User: Which surface does this 67-residue minibinder cover on its target, the molybdopterin synthase sulfur carrier subunit from Rhodospirillales?

Target: MMKVTVKLIAMDPFAPPGFDGNGVGAFTLADGASLEDLITQLKLPDGIGEAYMTMLNEDAVPIAGRADVPLSDGDEITVFPAIKGGR

Starting binder: EPPLDLEAFSPRELRVFIKFLKLSKEQYIRENGATPEEFLNLITSPSPDREEWERNFRRFLAEELAQ

This is the structural model for those sequences.
Amino acid sequence: MMKVTVKLIAMDPFAPPGFDGNGVGAFTLADGASLEDLITQLKLPDGIGEAYMTMLNEDAVPIAGRADVPLSDGDEITVFPAIKGGR
Amino acid sequence: EPPLDLEAFSPRELRVFIKFLKLSKEQYIRENGATPEEFLNLITSPSPDREEWERNFRRFLAEELAQ
């Protein structure tokens, strides 16, 4: 088993169980779990924008690549709303 | 004006965006007596206020990257 930290940015109204008042939560995952596995486990609500964006530590991870990114014990994942502008 | 496309941002640009999210949320709540939900609705819904927020972000980004 491994533990990771998740930080939600500007998503306070939609924080599921497991997050503190600052949007920080600690989660336990099976060894070999991917970023996609973590995002699925969080059970974030649908419809707060088009999709959630994620950073793993200091690197962005595109949605299409999440299943191919294994997590390690002590990883830090930042989740924030996807914002699209323009006309 | 090109659309804002966070998937095209570099990691440095994304970190600046996250910083701006935090700062602009605090400012919006303080200045308007708003709730966190009202801020989230601002940034996720098309509106003139969302457009102004985006313009402020683009200015902030340019300033941060110039340093």

Advisor: It covers a largely hydrophobic face formed by the target's strand residues Ile9, Met53, Met55 and Phe80, the loop from Ala10 to Phe14, and the tail around Ile83. The binder's first helix lies across the strands, its second meets the loop, and its N-terminal segment follows the tail. All structures and outcomes here are computed predictions, with no binding measurements behind them.

User: Does L6V+K22L+I43D make it a weaker binder?

Advisor: Yes, it is predicted to be far weaker. Originally, binder Leu6 and Ile43 flank target Ile83, while binder Lys22 rests on target Ile9. The variant has no reliably modelled position on the target. An aspartate beside a hydrophobic side chain is a plausible cause, but the three effects cannot be separated.

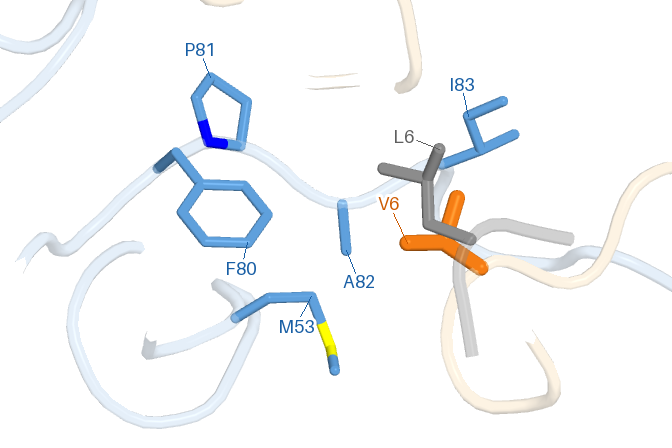
L6V beside target Met53, Ala82 and Ile83, with the old side chain gray, the new one orange and target residues blue. In every panel, a dashed line is a polar contact in that particular model; the text follows the consensus of the predictions, so the two can differ.

User: Is L4V+E63R expected to keep, gain or lose binding?

Advisor: It is likely to keep it, so the starting design remains the incumbent, the best so far. Binder Leu4 makes a backbone hydrogen bond with target Gly85, which valine only grazes, apparently at little cost. Binder position 63, in the third helix, has no lasting contact either way.

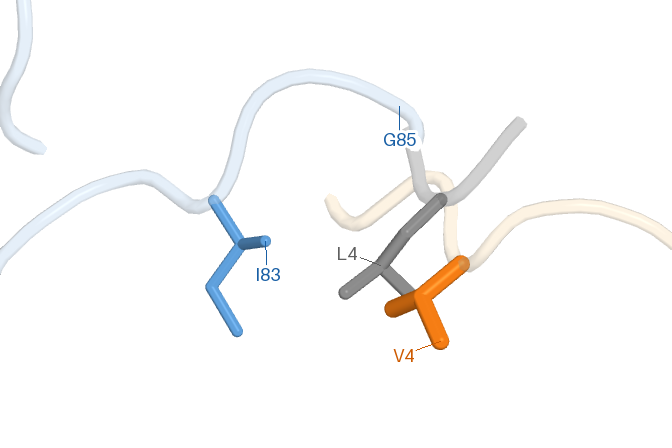
L4V near target Ile83 and Gly85.

User: How does I43V+R50N affect the thermodynamic favourability of binding?

Advisor: It is predicted to be essentially unaffected. The shorter binder Val43 only brushes target Ile83, and binder Asn50 gives up arginine's hydrogen bond to the target's Lys84 backbone. Neither original contact seems essential, and the incumbent stays.

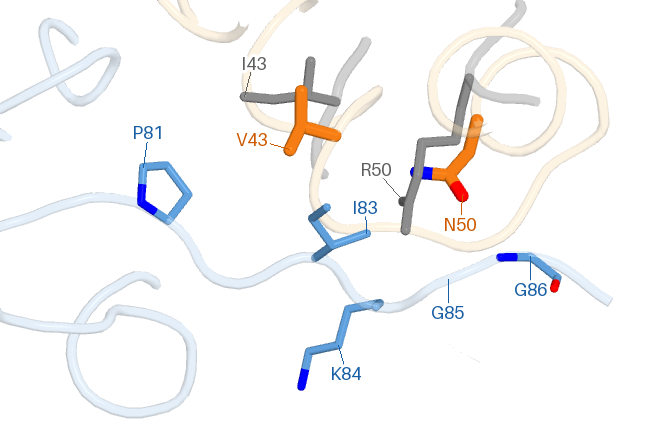
I43V+R50N along the target's tail, including Ile83, Lys84 and Gly86.

User: Does K25R+E37H weaken binding?

Advisor: No, it is modelled as equivalent and is not carried forward. Binder Arg25 preserves the salt bridge to target Asp12 and reaches target Ala10. Binder His37 touches target Phe14 as well as Pro13. Extra contact need not mean a better design.

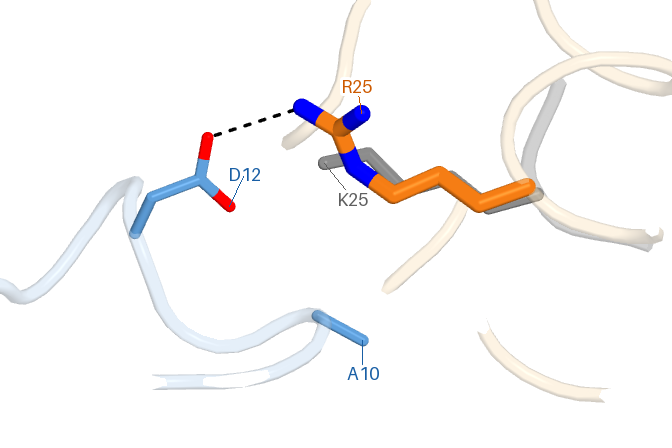
K25R with target Ala10 and Asp12.

User: Should P3T+K22W+L40E keep, gain or lose binding?

Advisor: It is likely to lose a great deal, and no dependable complex emerges. Binder Leu40, in the second helix, normally covers target Pro13 and Phe14, a nonpolar patch that probably suits glutamate poorly. The bulky binder Trp22, where lysine meets target Ile9, could also contribute, as could losing the peripheral binder Pro3.

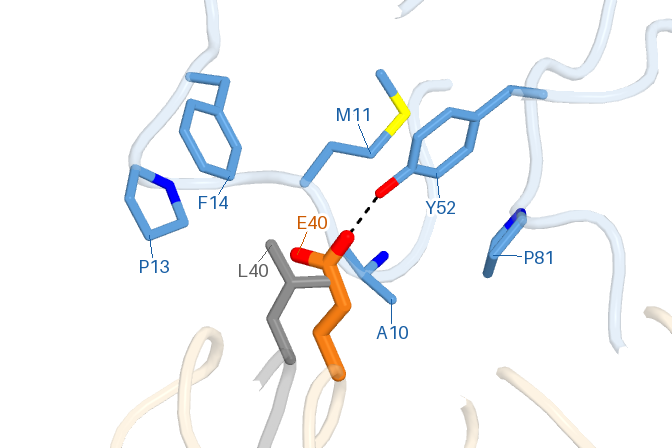
L40E among target Ala10, Pro13 and Phe14.

User: What happens to the favourability of binding with L6T+P11S+E37A?

Advisor: It goes up in the prediction, and this variant becomes the incumbent. In the binder's opening loop, Thr6 retains leucine's packing against target Met53 and Ile83 and adds hydrogen bonds to the Ile83 backbone, through both its own backbone and its side chain. Binder Ser11 bonds to the target's Ala60 backbone, where proline hardly made contact, and binder Ala37 still meets target Pro13. Small hydroxyl side chains plausibly suit these exposed backbone groups, though no single substitution can claim the gain.

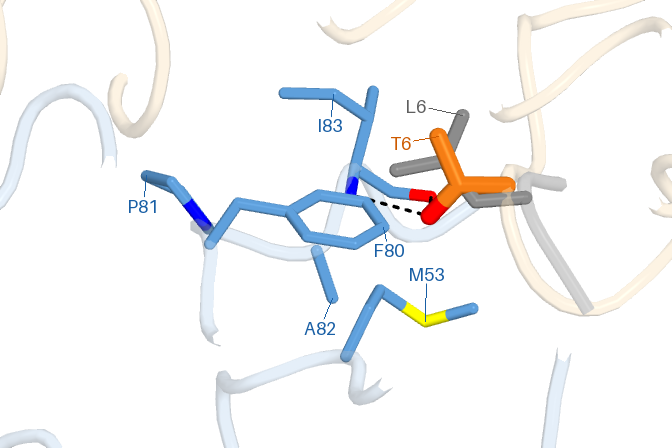
L6T beside target Met53, Ala82 and Ile83.

User: Does adding P36D+I43K give a weaker binder?

Advisor: Yes, a much weaker one is predicted. Binder Pro36 lies against target Asp12 and Pro13, and aspartate there brings two negative charges together. Binder Lys43 abandons isoleucine's contacts with target Pro81 and Ile83. Repulsion and lost packing may both matter.

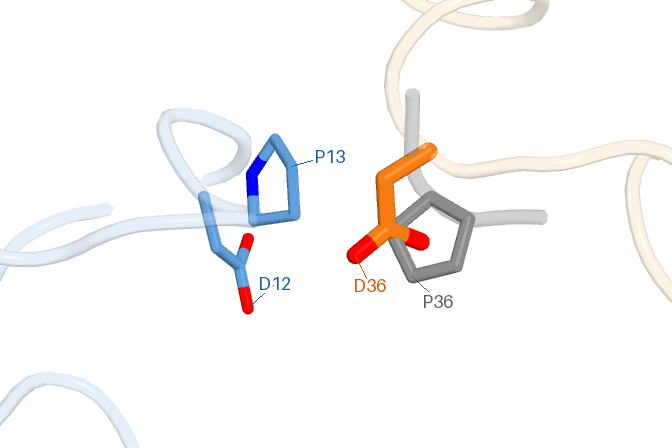
P36D next to target Asp12 and Pro13.

User: Would I18R+R50N keep, gain or lose binding?

Advisor: It is likely to gain, and both substitutions join the incumbent. In the first helix, binder Arg18 keeps isoleucine's contacts with target Ile9, Met55 and Phe80. It also hydrogen-bonds to target Thr78 and the Asn57 backbone, and takes over the salt bridge to target Glu58 from binder Arg15. Arginine's hydrocarbon stem and charged tip seem well matched to a greasy patch with a polar rim. Binder Asn50 has no persistent contact and appeared in an earlier neutral variant, so Arg18 is the likelier contributor.

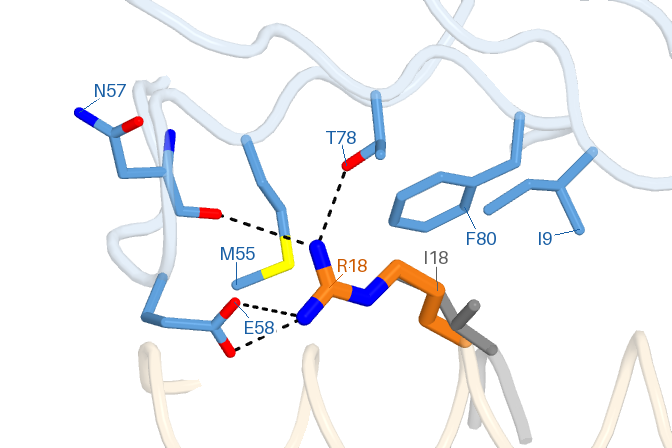
I18R among target Ile9, Met55, Asn57, Glu58, Thr78 and Phe80.

User: How does favourability respond to T6I+F17G+A37I?

Advisor: It is predicted to fall sharply. Binder Ile6 loses threonine's hydrogen bonds to target Ile83. Glycine removes the binder's Phe17 ring from target Phe80 and Ile83, and may loosen the first helix. Binder Ile37 adds contact with target Phe14, evidently without compensating.

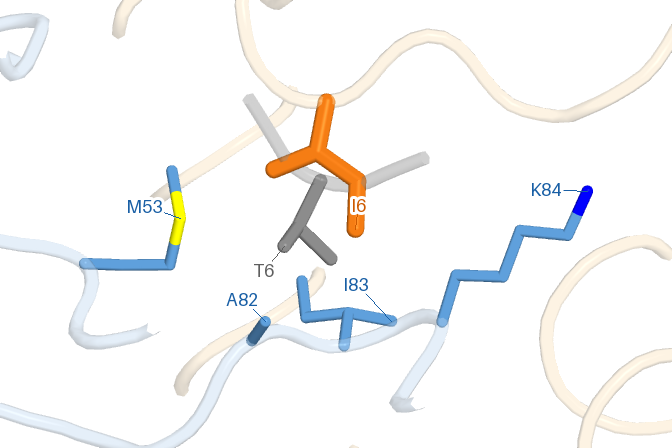
T6I near target Met53, Ala82, Ile83 and Lys84.

User: Is the binder weaker with P3L+F17W+L21F?

Advisor: Yes, far weaker by prediction, with no trustworthy placement. In the incumbent, binder Phe17 and Leu21 both sit against target Phe80, while binder Pro3 touches target Gly85. Enlarging two neighbours on one helix face may overcrowd the interface, although there are no new contacts to confirm that.

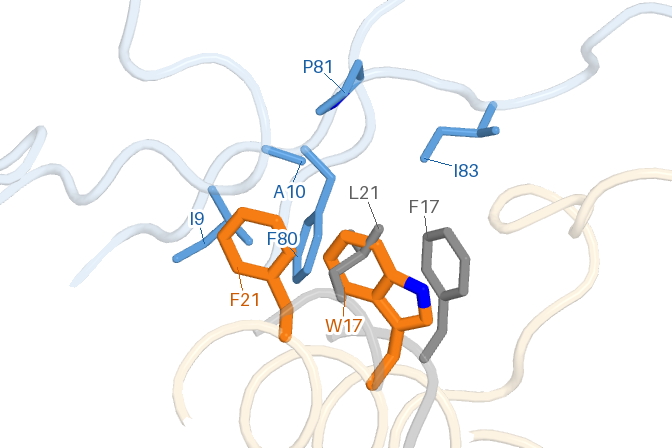
F17W+L21F around target Ala10, Phe80 and Ile83.

User: Is binding kept, gained or lost with T6Y+L14Y?

Advisor: A large loss is expected. Binder Tyr6 lacks threonine's hydrogen bonds to target Ile83. Binder Tyr14 touches the same target residues as leucine, Met53, Met55, Ala60 and Phe80, but nearby binder Arg18 loses its bonds to target Asn57 and Thr78. The added bulk may shift the helix.

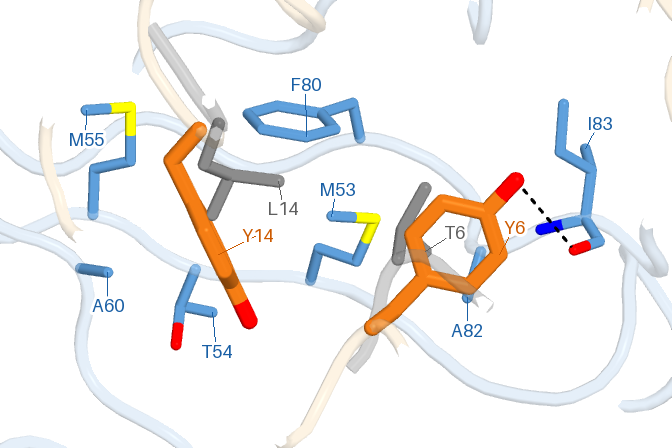
T6Y+L14Y with target Met53, Met55, Ala60, Phe80 and Ile83.

User: What does R18F+K25N do to favourability?

Advisor: The computed favourability drops steeply, and the binder finds no convincing position. These substitutions remove the positive charges that pair with target Glu58 and Asp12, and phenylalanine cannot supply arginine's hydrogen bonds. That suggests the target's acidic rim needs partners.

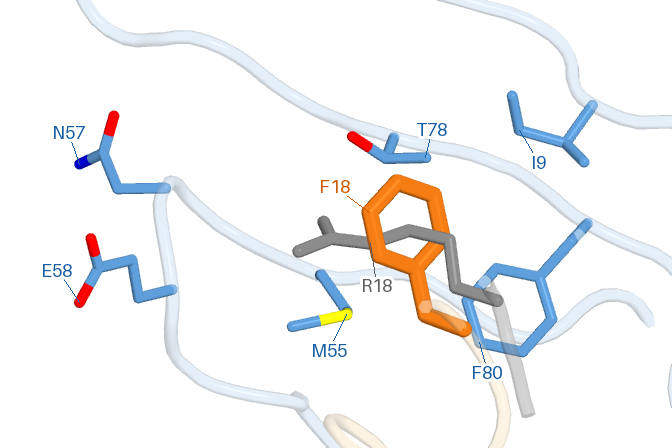
R18F among target Ile9, Asn57, Glu58, Thr78 and Phe80.

User: Does S11Y+A37F+E54W weaken the binder?

Advisor: Yes, greatly, according to the prediction. Binder Tyr11 still bonds to the target's Ala60 backbone, binder Phe37 only skims target Pro13 and Phe14, and binder Trp54 gains packing along the target's tail. Meanwhile, binder Thr6 leaves target Met53 and binder Glu7 leaves target Ile63. The larger rings may displace the opening loop.

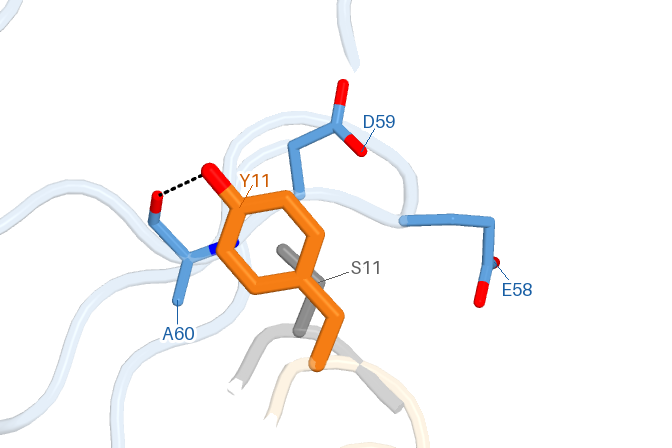
S11Y beside target Glu58, Asp59 and Ala60.

User: Should I expect T6L+N41E to keep, gain or lose binding?

Advisor: It is likely to lose binding. Restoring binder Leu6 preserves packing against target Met53 and Ile83 but removes the hydrogen bonds to the latter. Binder position 41 has no stable target contact in either form, so this is the clearest suggestion that threonine's bonds matter.

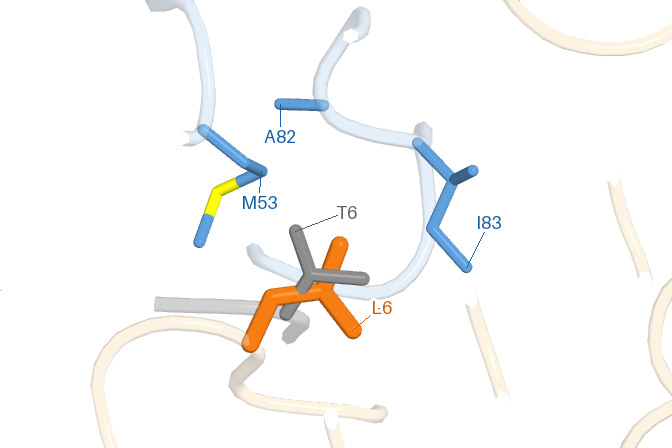
T6L with target Met53, Ala82 and Ile83.

User: How is favourability affected by L14P+R18G+K25R?

Advisor: It goes far down in the model, leaving no credible bound arrangement. Binder Leu14 and Arg18 normally cover target Met55 and Phe80. Proline and glycine remove much of that side-chain surface and tend to destabilise helices. They are likelier causes than K25R, which was tolerated earlier opposite target Asp12.

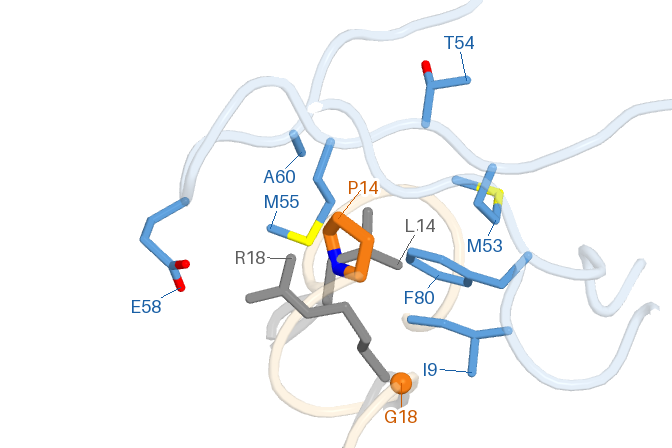
L14P+R18G, laid onto the earlier design's pose, near target Met53, Met55, Glu58 and Phe80.

User: Does L14V+P36M make binding weaker?

Advisor: Yes, it is predicted to be much weaker. Binder Val14 keeps leucine's partners, and binder Met36 extends from target Asp12 to Ala10 and Pro13. However, binder Lys25 loses its salt bridge to target Asp12, and binder Glu7 loses its hold on target Ile63. Valine may fit the helix less well, but the contacts do not fully explain so large a drop.

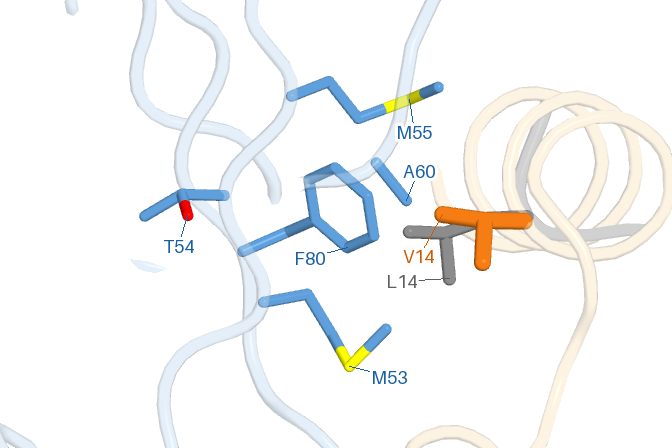
L14V among target Met53, Met55, Ala60 and Phe80.

User: Will E7N+S11D+E54L keep, gain or lose binding?

Advisor: A loss is likely. Binder Asn7 gives up glutamate's packing and hydrogen bond with target Ile63. Binder Asp11 retains the bond to target Ala60 but sits near target Asp59, which probably repels it. Binder position 54 stays at the fringe of the interface.

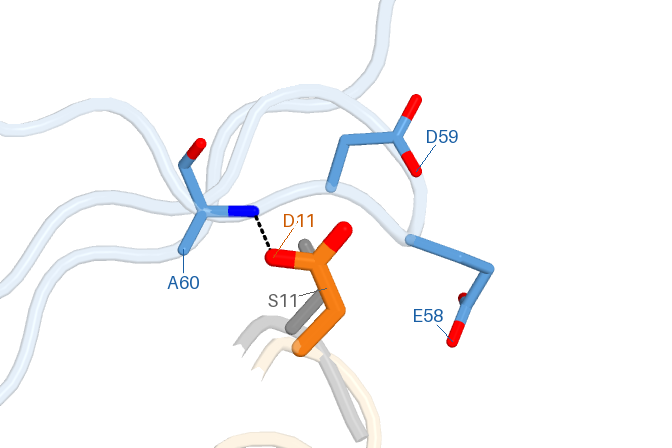
S11D next to target Glu58, Asp59 and Ala60.

User: Which way does T6L+R18I move favourability?

Advisor: Steeply down, as modelled. Both binder positions revert to their starting residues, keeping most of their hydrophobic packing but losing their polar bonds. Binder Arg15 regains its salt bridge to target Glu58 without rescuing the design. The drop exceeds that of T6L+N41E, supporting a role for binder Arg18.

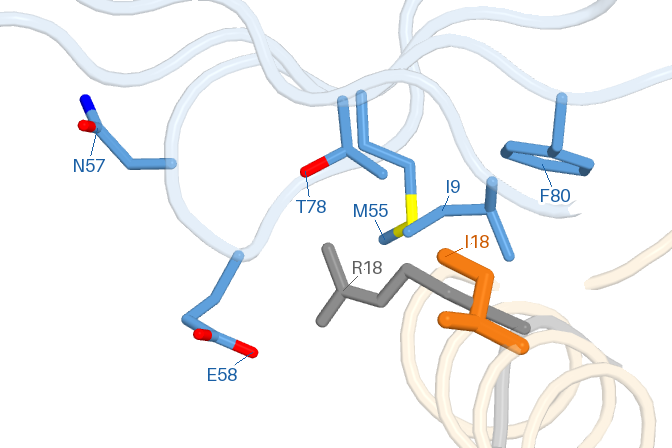
R18I among target Ile9, Met55, Glu58, Thr78 and Phe80.

User: Is E7W+F17E a weaker binder?

Advisor: Yes, the prediction is far weaker. Binder Trp7 spreads over target Ala51, Tyr52, Met53 and Ile63, but lacks the hydrogen bond to Ile63. Binder Glu17 bonds to the target's Ile83 backbone, while binder Thr6 loses its own bonds there. Replacing a ring with a charge against target Phe80 is probably costly too.

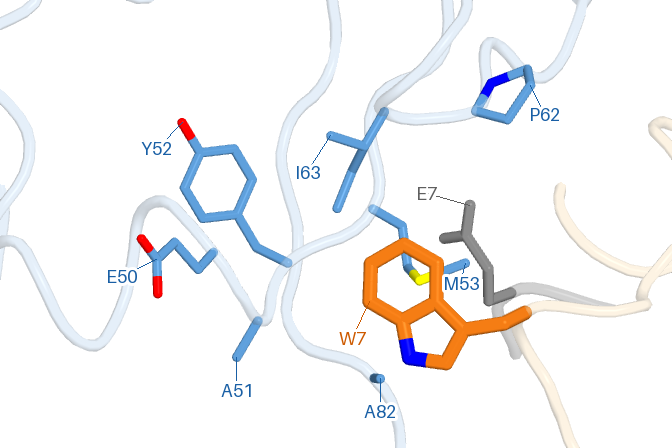
E7W beside target Ala51, Tyr52, Met53 and Ile63.

User: Which design is best overall?

Advisor: The incumbent carrying L6T+P11S+I18R+E37A+R50N, which has a confidently modelled interface and is predicted to bind far better than the start.

Its sequence: EPPLDTEAFSSRELRVFRKFLKLSKEQYIRENGATPAEFLNLITSPSPDNEEWERNFRRFLAEELAQ

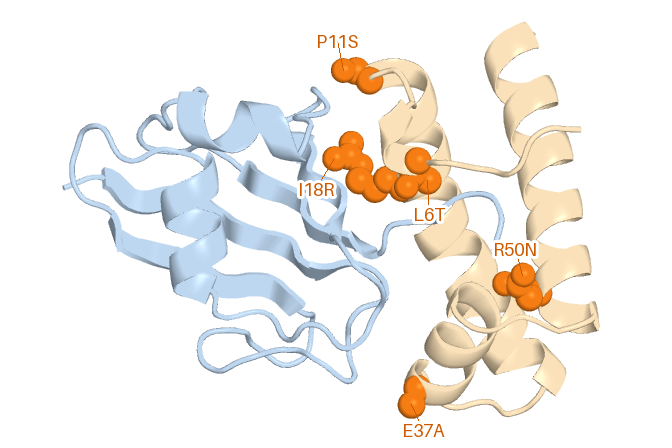
The whole final complex, with the target pale blue, the binder pale orange and side chains that differ from the start as orange spheres.

User: What does this target want from a binder?

Advisor: The predictions favor a closely fitted hydrophobic centre with polar partners around it, though every variant combines substitutions, so individual roles are inferred. Binder Leu14, Phe17 and Leu21 cover the area around target Phe80, while binder Leu40 covers target Pro13 and Phe14. At the edges, the favored binder residues are Thr6 and Ser11, small hydroxyl side chains for the target's Ile83 and Ala60 backbones, and Glu7 for the target's Ile63 backbone. Long positive side chains, binder Arg18 and Lys25, pair with target Glu58 and Asp12.

The predictions argue against acidic residues near target Asp12 or Asp59, charges at binder positions 17, 40 and 43, and proline or glycine in the middle of the first helix. Variants with larger rings at binder positions 6, 7, 11, 14, 17 or 21 also fare poorly, so added contact is best avoided when it comes at the expense of the surrounding hydrogen bonds.